A proline sits at the center of this binding site, offering both a nonpolar ring to lean on and a backbone that can accept a hydrogen bond. Around it lie leucines, loop cysteines and several arginines. The target is a NIF system FeS cluster assembly NifU N-terminal domain-containing protein from Alphaproteobacteria, and the binder is a 66-residue miniprotein.

Target sequence: MQSIYQDQLLALARRVRDNSSLVLSAPSHVAEVNNPVCGDRVLSTIKLENNMIIAAHAEAKGCALCEAGAGLWLDIVVGQNISSLLSYHAALTSWLAGKDDTQISVRFPNGLDSFSPVRPIKNRHKCVTLAFSTADKFKRV

Starting binder: STRDERDFQIFIQLDAMFPRDFSAMLDESTPDEARHMYEVLAAMVKENPEFAERNRDKLERLKARA

Here is the predicted structure of the unmutated complex.
């Protein structure tokens, strides 16, 4: 029996690969982040109305974890403001580092269990969180 | 299972590894270890062809070491 977590993680990566038709024509913010350790790159765009994100797009180039992390970002971003994206980044980082689910302050709609195999592999945490680090660039503008 | 989780962890490490780190890891591996990594990566690429190009060189080098 194939692990359901493996299937869910790879499905997130495939979503980002197949997302080319959803490119935003008039985004409010564009940010690119890079992980020089593994060569991963994420380009994120958002459209804001009344300080709320109403549309989002991500392009990820790199490993499967980088793509899956960008897919997770796409799951949460619509409906948030930029400050809450910072909270999602911090919560994901803490959860990967071993914090209990009940101690994180935000809700991931499908949970984080798909990423449980990554928690003991500390040098791969940045691959997962890379897309969420775009929030810092959005905040500056 | 734990075995399936360990194999998936091997895949995500290999897939993410920079060429220099991969070379160093491969140099320290035994042929039996290289064969196991090859089997894991090859199975994952077979089931998920979108990862094949990224891992083509790693597959070739693991097979040669095995």
């Amino acid at each position: 029996m194939q692990s359901i977590y493996q299937d869910q993680l790879l499905a997130l990566a495939r979503r980002v690969r197949d997302n080319s038709s959803l490119v935003l024509s008039a985004p409010s913010h564009v940010a690119e982040v890079n992980n020089p350790v593994c060569g991963d790159r994420v380009l994120s765009t958002i459209k804001l109305e009344n300080n709320m994100i109403i549309a989002a797009h991500a392009e990820a180039k790199g490993c499967a974890l980088c793509e899956a992390g960008a897919g997770l970002w796409l799951d949460i971003v619509v409906g948030q403001n930029i400050s809450s994206l910072l909270s999602y980044h911090a919560a994901l980082t803490s959860w990967l580092a071993g914090k209990d689910d009940t101690q994180i302050s935000v809700r991931f709609p499908n949970g984080l269990d798909s990423f449980s195999p990554v928690r003991p592999i500390k040098n791969r945490h940045k691959c997962v969180t890379l897309a969420f680090s775009t929030a810092d660039k959005f905040k500056r503008v | 299972s734990t075995r399936d989780e360990r194999d998936f962890q091997i895949f995500i490490q290999l897939d993410a590894m920079f060429p220099r780190d991969f070379s160093a890891m491969l140099d320290e591996s035994t042929p039996d270890e290289a064969r196991h990594m090859y089997e894991v990566l090859a199975a994952m690429v077979k089931e998920n062809p979108e990862f094949a190009e990224r891992n083509r060189d790693k597959l070739e080098r693991l097979k040669a070491r095995a």

All structures and effects described here come from computational predictions, with nothing measured in the lab.

That proline is the target's P117, and E5, F8 and Q9 of the binder's first helix gather around it. Further along that helix, I12 meets target L65, while D15 hydrogen-bonds to the backbone of target A64. A second binder patch, made of N48, E50, F51 and R54, reaches the target's L10, R14 and the loop at G62 and C63. Each variant is compared with the template, meaning the best design so far.

The first variant, R54G, is computed to be strongly unfavorable. In the template, this loop arginine lies against target G62 and C63; with glycine, the binder has no reliable predicted placement. Losing the side chain and loosening the loop could both contribute.

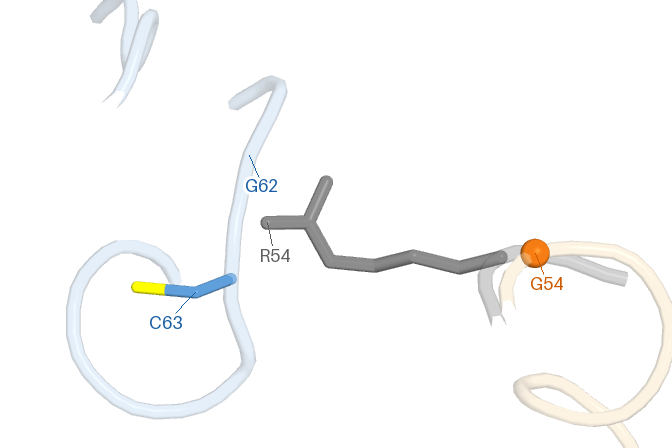
R54G laid onto the template's pose near target G62 and C63, with the old side chain in gray, the new residue in orange and target residues in blue. Each close-up shows one of several predicted models, with close polar atoms joined by dashes; the text goes by what most predictions agree on, which may be fewer bonds.

With N48Y, computed binding is essentially unchanged. The loop asparagine's hydrogen bond to target R14 gives way to a tyrosine that bonds to target D7 and rests on L10, while binder E50 loses some contact with target R14 and R17. The gains and losses may cancel, and the template keeps N48.

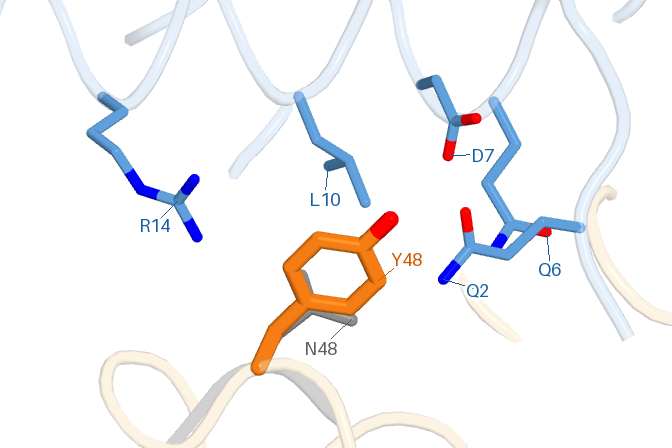
N48Y with target Q2, Q6, D7, L10 and R14.

The predicted effect of E5W is negative. The glutamate in the first helix touches target P117, and the tryptophan extends that contact to Y5 and S116. It reaches more of the target, so the contacts alone do not explain the decline.

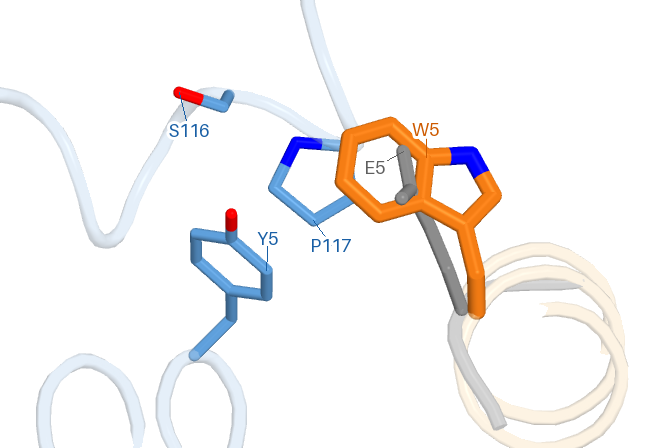
E5W beside target Y5, S116 and P117.

Two turns along the helix, the Q13W variant is predicted to bind more weakly. Glutamine sits against target I121 and hydrogen-bonds to R124, whereas tryptophan leaves I121 and has only a backbone hydrogen bond with R124. Binder I12 picks up target V118, but binder F18 and E50 each give up some contact. A bulky ring may fit this spot less well than a slim polar side chain.

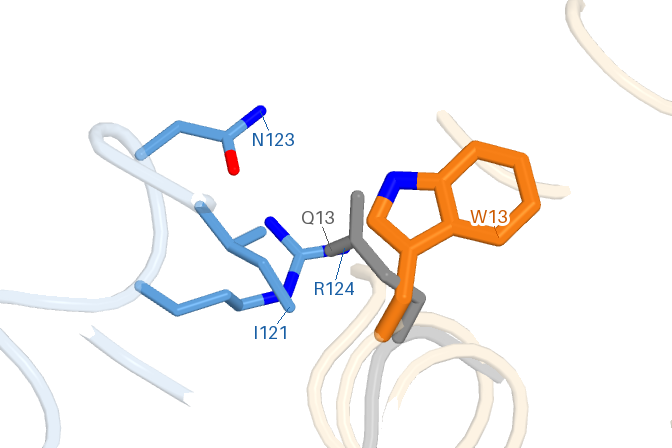
Q13W with target I121, N123 and R124.

Computed binding goes down sharply with N48E. The asparagine hydrogen-bonds to target R14, and a glutamate might seem a natural partner for that arginine, yet no convincing complex emerges. One possibility is that another negative charge sits poorly near target D7 and the binder's own E50.

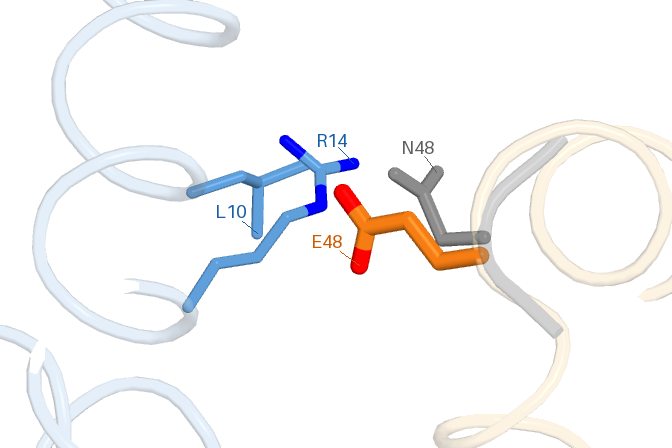
N48E laid onto the template's pose, with target L10 and R14.

R54S has a large negative predicted effect. The arginine's contact with target G62 and C63 is again at stake, and the variant cannot be placed with confidence. Serine is less flexible than glycine, so the two results together suggest that the missing arginine matters more than a loosened loop.

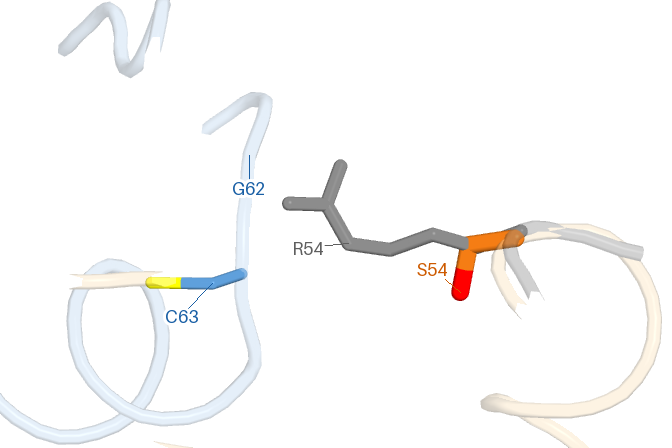
R54S laid onto the template's pose, with target G62 and C63.

In the third helix, K46R is computed to be neutral. Neither lysine nor arginine makes lasting contact with the target here, and the positive charge is preserved. The starting design remains the template.

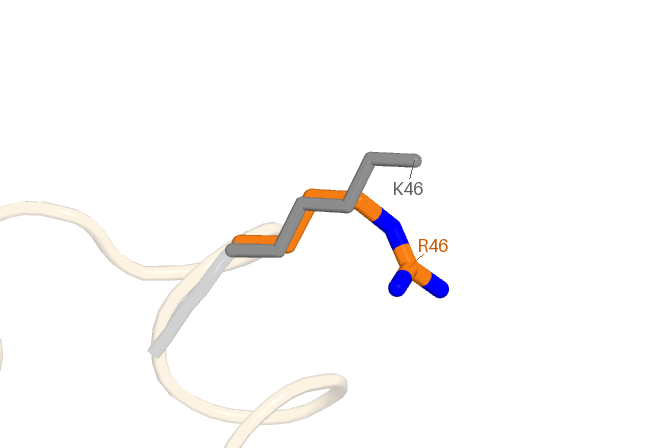
K46R, with no target residue close enough to be drawn.

The N48S variant is predicted to bind much more tightly. Serine gives up the hydrogen bond to target R14 and only grazes L10 and R17, and binder E50 loses its hold on both arginines, including its salt bridge to R14. The gains appear in the first helix, where binder D4 settles against target S3 and Y5 and binder E5 hydrogen-bonds to Y5. The smaller loop residue may let the whole binder seat itself differently. This variant becomes the template.

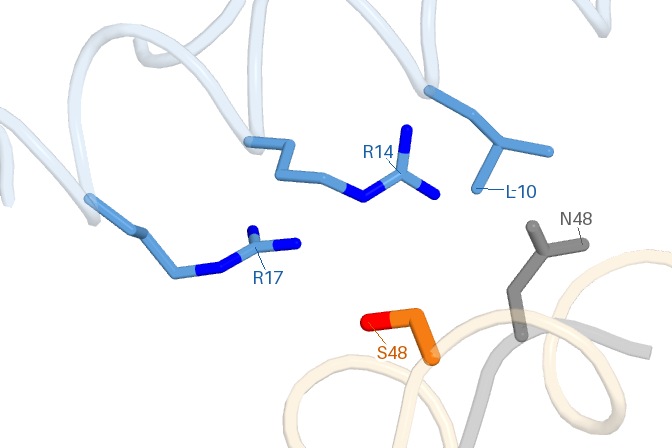
N48S with target L10, R14 and R17.

On this background, R54F is computed to be highly unfavorable. The template's arginine now forms a salt bridge with target E67, which phenylalanine cannot reproduce, and the variant's position on the target is uncertain. Bulk alone appears to be no substitute for arginine's reach, charge and hydrogen bonding.

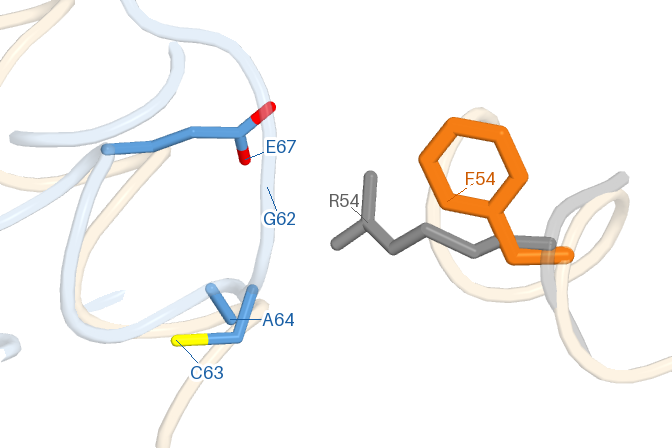
R54F laid onto the template's pose, with target G62, C63, A64 and E67.

With Q13E, computed binding goes up. The glutamine in this template rests on target I121, while the glutamate forms a salt bridge with target R124. The two side chains are nearly the same shape, so pairing opposite charges is the likely benefit. E13 joins S48 in the template.

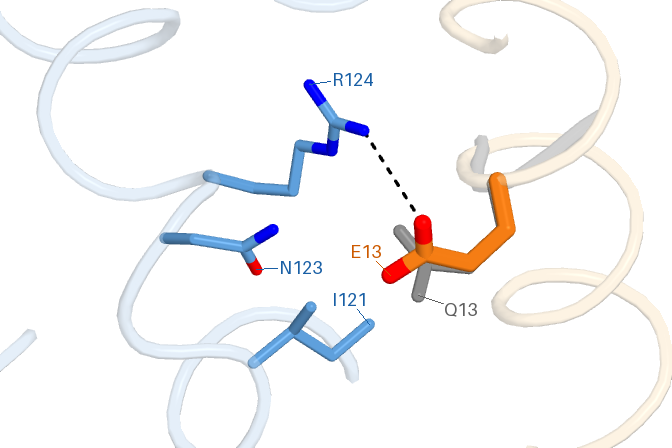
Q13E with target I121, N123 and R124.

Back in the loop, the predicted effect of S48Y is negative. Serine, which now hydrogen-bonds to target R17, is replaced by a tyrosine that bonds to target Q2 and D7 and lies against L10 and R14. Other contacts appear too, but binder D4 and E5 lose those with target S3 and Y5 that arrived with serine. This fits the idea that position 48 influences how the first helix sits.

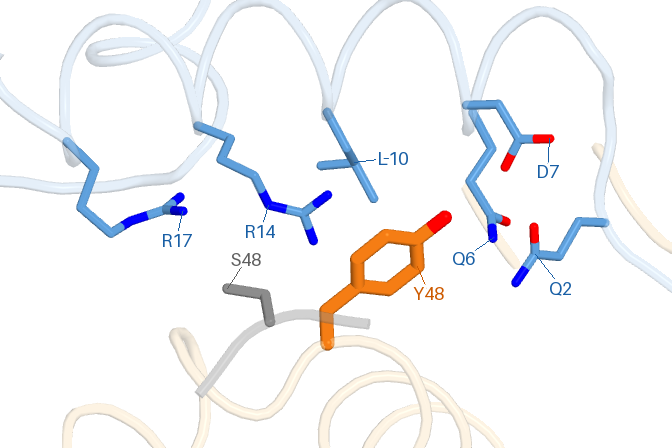
S48Y among target Q2, Q6, D7, L10, R14 and R17.

F8Y is computed to be unfavorable. The phenylalanine nestles among target Y5, Q6, L9 and P117; tyrosine keeps these neighbors and adds V118, while binder A16 gains target C63. No lost contact accounts for the result, though placing a hydroxyl in largely nonpolar surroundings may carry a cost.

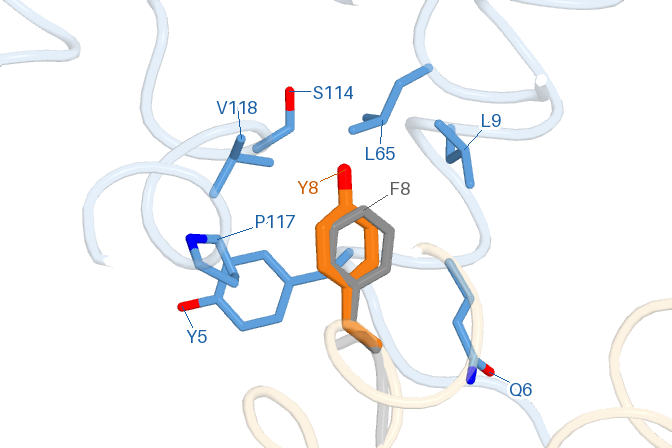
F8Y with target residues including Y5, Q6, L9, P117 and V118.

At the same position, F8R sends computed binding steeply down. The aromatic ring that fits against target L9 and P117 becomes a flexible, charged chain, and no dependable binding arrangement is found. As with tyrosine, added polarity seems a poor match for this patch.

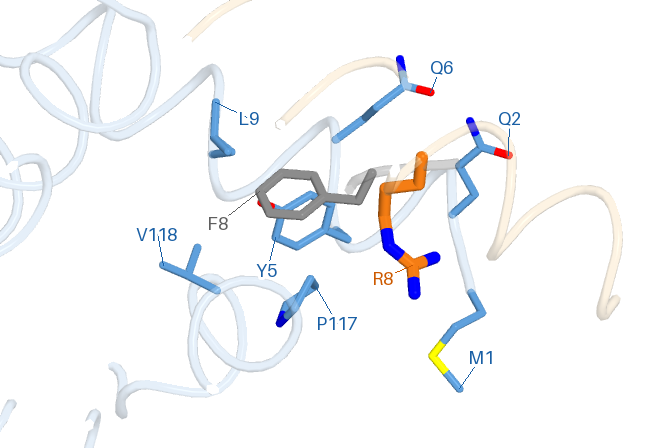
F8R with target residues including Y5, Q6, L9 and P117.

The next variant combines F18T, D21E, S48Y and F51Y, and its predicted effect is positive. Threonine keeps the loop contact that phenylalanine made with target C38. In the second helix, D21 had no stable partner, but the longer E21 reaches target R124 to form a salt bridge. Y48 trades serine's bond to target R17 for hydrogen bonds to Q6 and D7 and contact with L10. In the fourth helix, Y51 stays on target L10 and A64 but leaves A13.

Elsewhere, the first helix lets go of target Y5 and adds contacts with L10, C63 and I121. The new salt bridge is an appealing explanation, but no substitution can be credited separately, and S48Y alone was computed to be unfavorable on the same template. All four are carried forward.

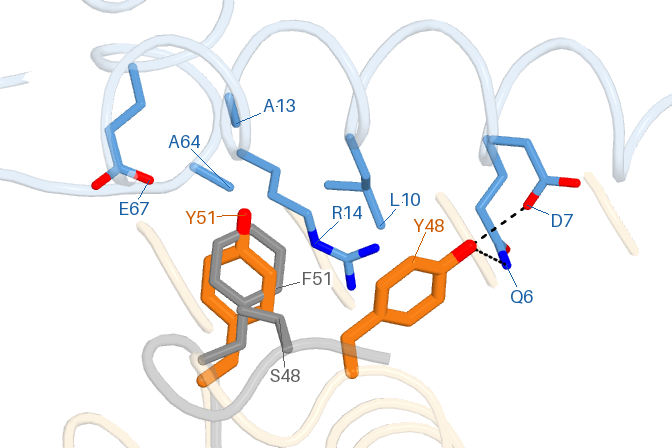
F51Y and S48Y with target Q6, D7, L10, A13, R14, A64 and E67.

D4A leaves computed binding about where it was. The aspartate near the start of the first helix touches target Q2, and alanine touches both Q2 and S3. The acidic group seems dispensable in this setting, and the template is unchanged.

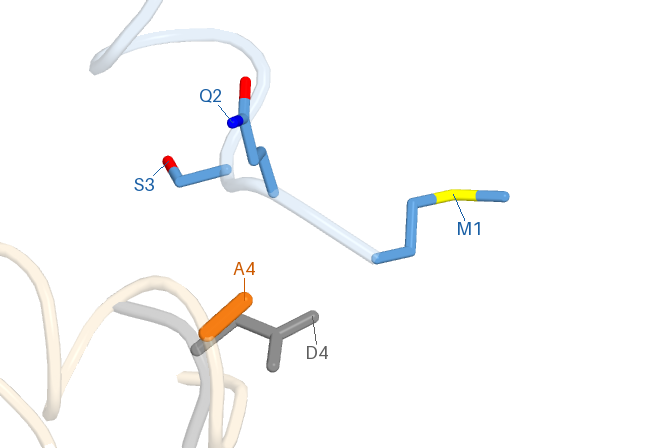
D4A beside target M1, Q2 and S3.

Together, F8Y, I12F, A16Y and Y48H are computed to be very unfavorable, leaving no trustworthy model of the complex. Three of them enlarge residues already in contact with the target: F8 at target L9, L10 and P117, I12 at target L65 and I121, and A16 at target C63 and R124. Histidine also replaces the tyrosine that bonds to target Q6 and D7. Crowding along the first helix is plausible, but the individual effects cannot be separated.

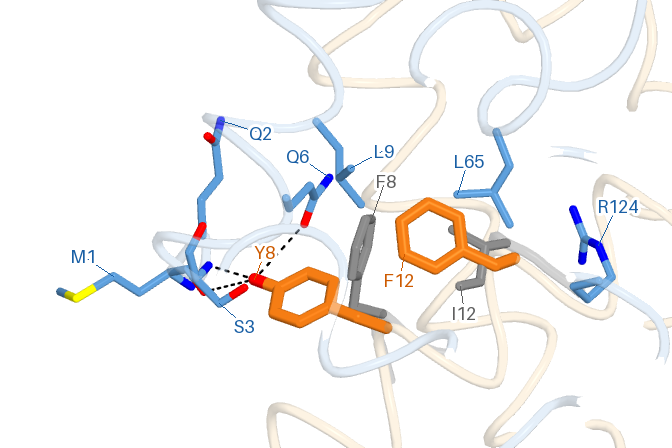
F8Y and I12F with target residues including Q6, L9, L65 and R124.

A variant carrying D15S, E21D, M44L and E50R is predicted to bind far more weakly. In the template, D15 bonds to the backbone of target A64, M44 touches target Q6, and E21 and E50 pair with target R124 and R14, respectively. The substitutions remove one acid, shorten another and reverse the charge of a third, which could undermine several polar contacts at once. With the variant's placement unresolved, the cause remains open.

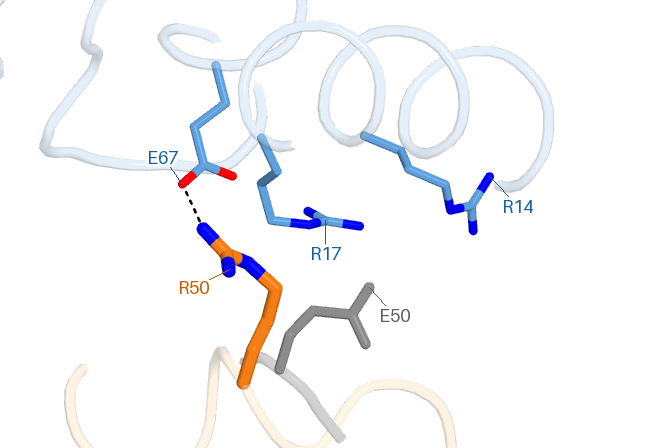
E50R with target R14, R17 and E67.

Restoring the starting residue with E13Q has no appreciable predicted effect. Both side chains rest on target I121, and in this template the salt bridge to target R124 comes from binder E21. The charge at position 13 may matter less once another acid serves that arginine. The template keeps E13.

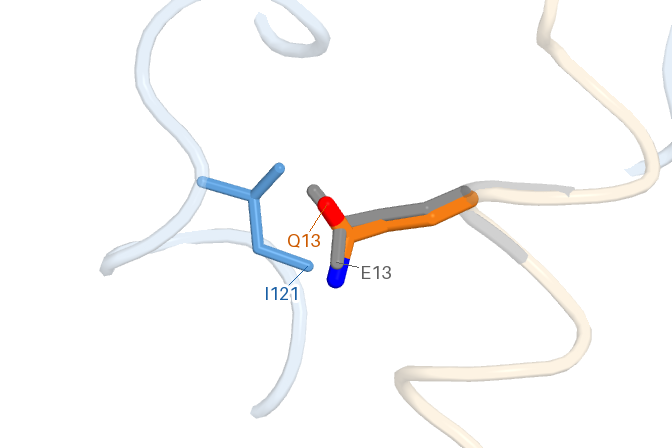
E13Q beside target I121.

With F8L, D15Q, M44I and Y48H, computed binding falls a long way. The set removes the aromatic ring at target P117, replaces the aspartate bonded to the backbone of target A64, and alters the residues that meet target Q6 and D7. The prediction settles on no clear arrangement, so the loss cannot be traced to any one substitution.

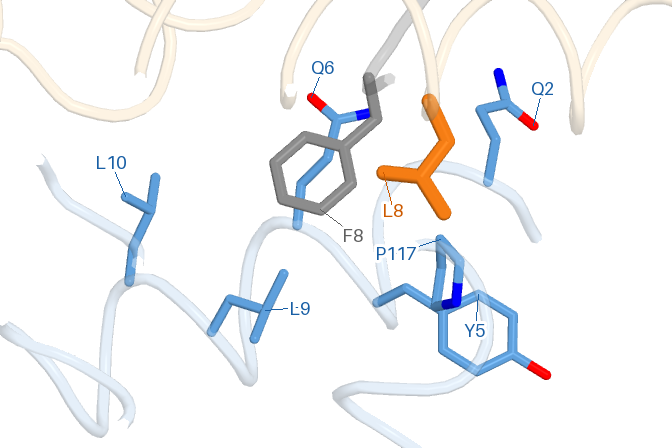
F8L with target Q2, Y5, Q6, L9, L10 and P117.

The best design overall carries Q13E, F18T, D21E, N48Y and F51Y relative to the start, with position 48 having passed through serine. It is predicted to bind much more tightly than the starting binder, and its interface is modelled with confidence.

Final binder: STRDERDFQIFIELDAMTPREFSAMLDESTPDEARHMYEVLAAMVKEYPEYAERNRDKLERLKARA

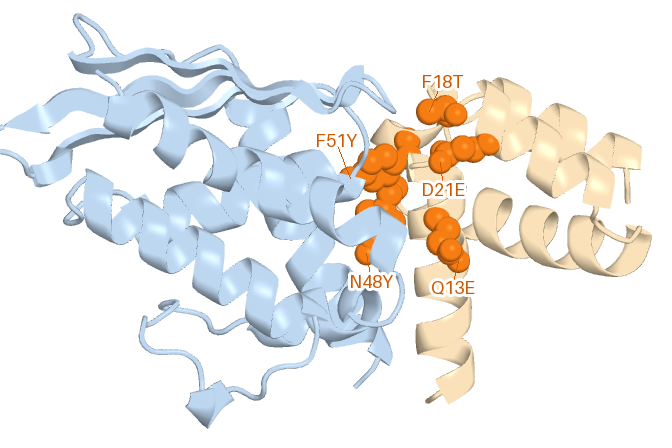
The whole final complex, with the target in pale blue, the binder in pale orange and the side chains that differ from the start as orange spheres.

For this target, the predictions favor a binder helix laid across P117, L65 and I121. Binder position 8 does best with phenylalanine, whose nonpolar ring meets target L9, L10 and P117. Alongside it, binder I12 and A16 supply compact nonpolar contacts, and Q9 and D15 hydrogen-bond to the target's backbone, although none of these four was varied alone. Arginine at binder position 54, next to target G62, C63 and E67, is strongly preferred over the small and aromatic replacements tried.

The favored designs also offer target R124 an acidic partner, from binder position 13 or 21, and the best one pairs binder E50 with target R14. Position 48 depends on its company: serine is the best single substitution, while tyrosine, bonded to target Q6 and D7, comes out ahead only as part of the set with T18, E21 and Y51.

The predictions argue against polar or charged replacements for binder F8, glutamate at 48, tryptophan at 5 or 13, and giving up R54. Larger side chains often touch more of this target without improving computed binding, so matching the local shape and charge is a better guide than adding bulk.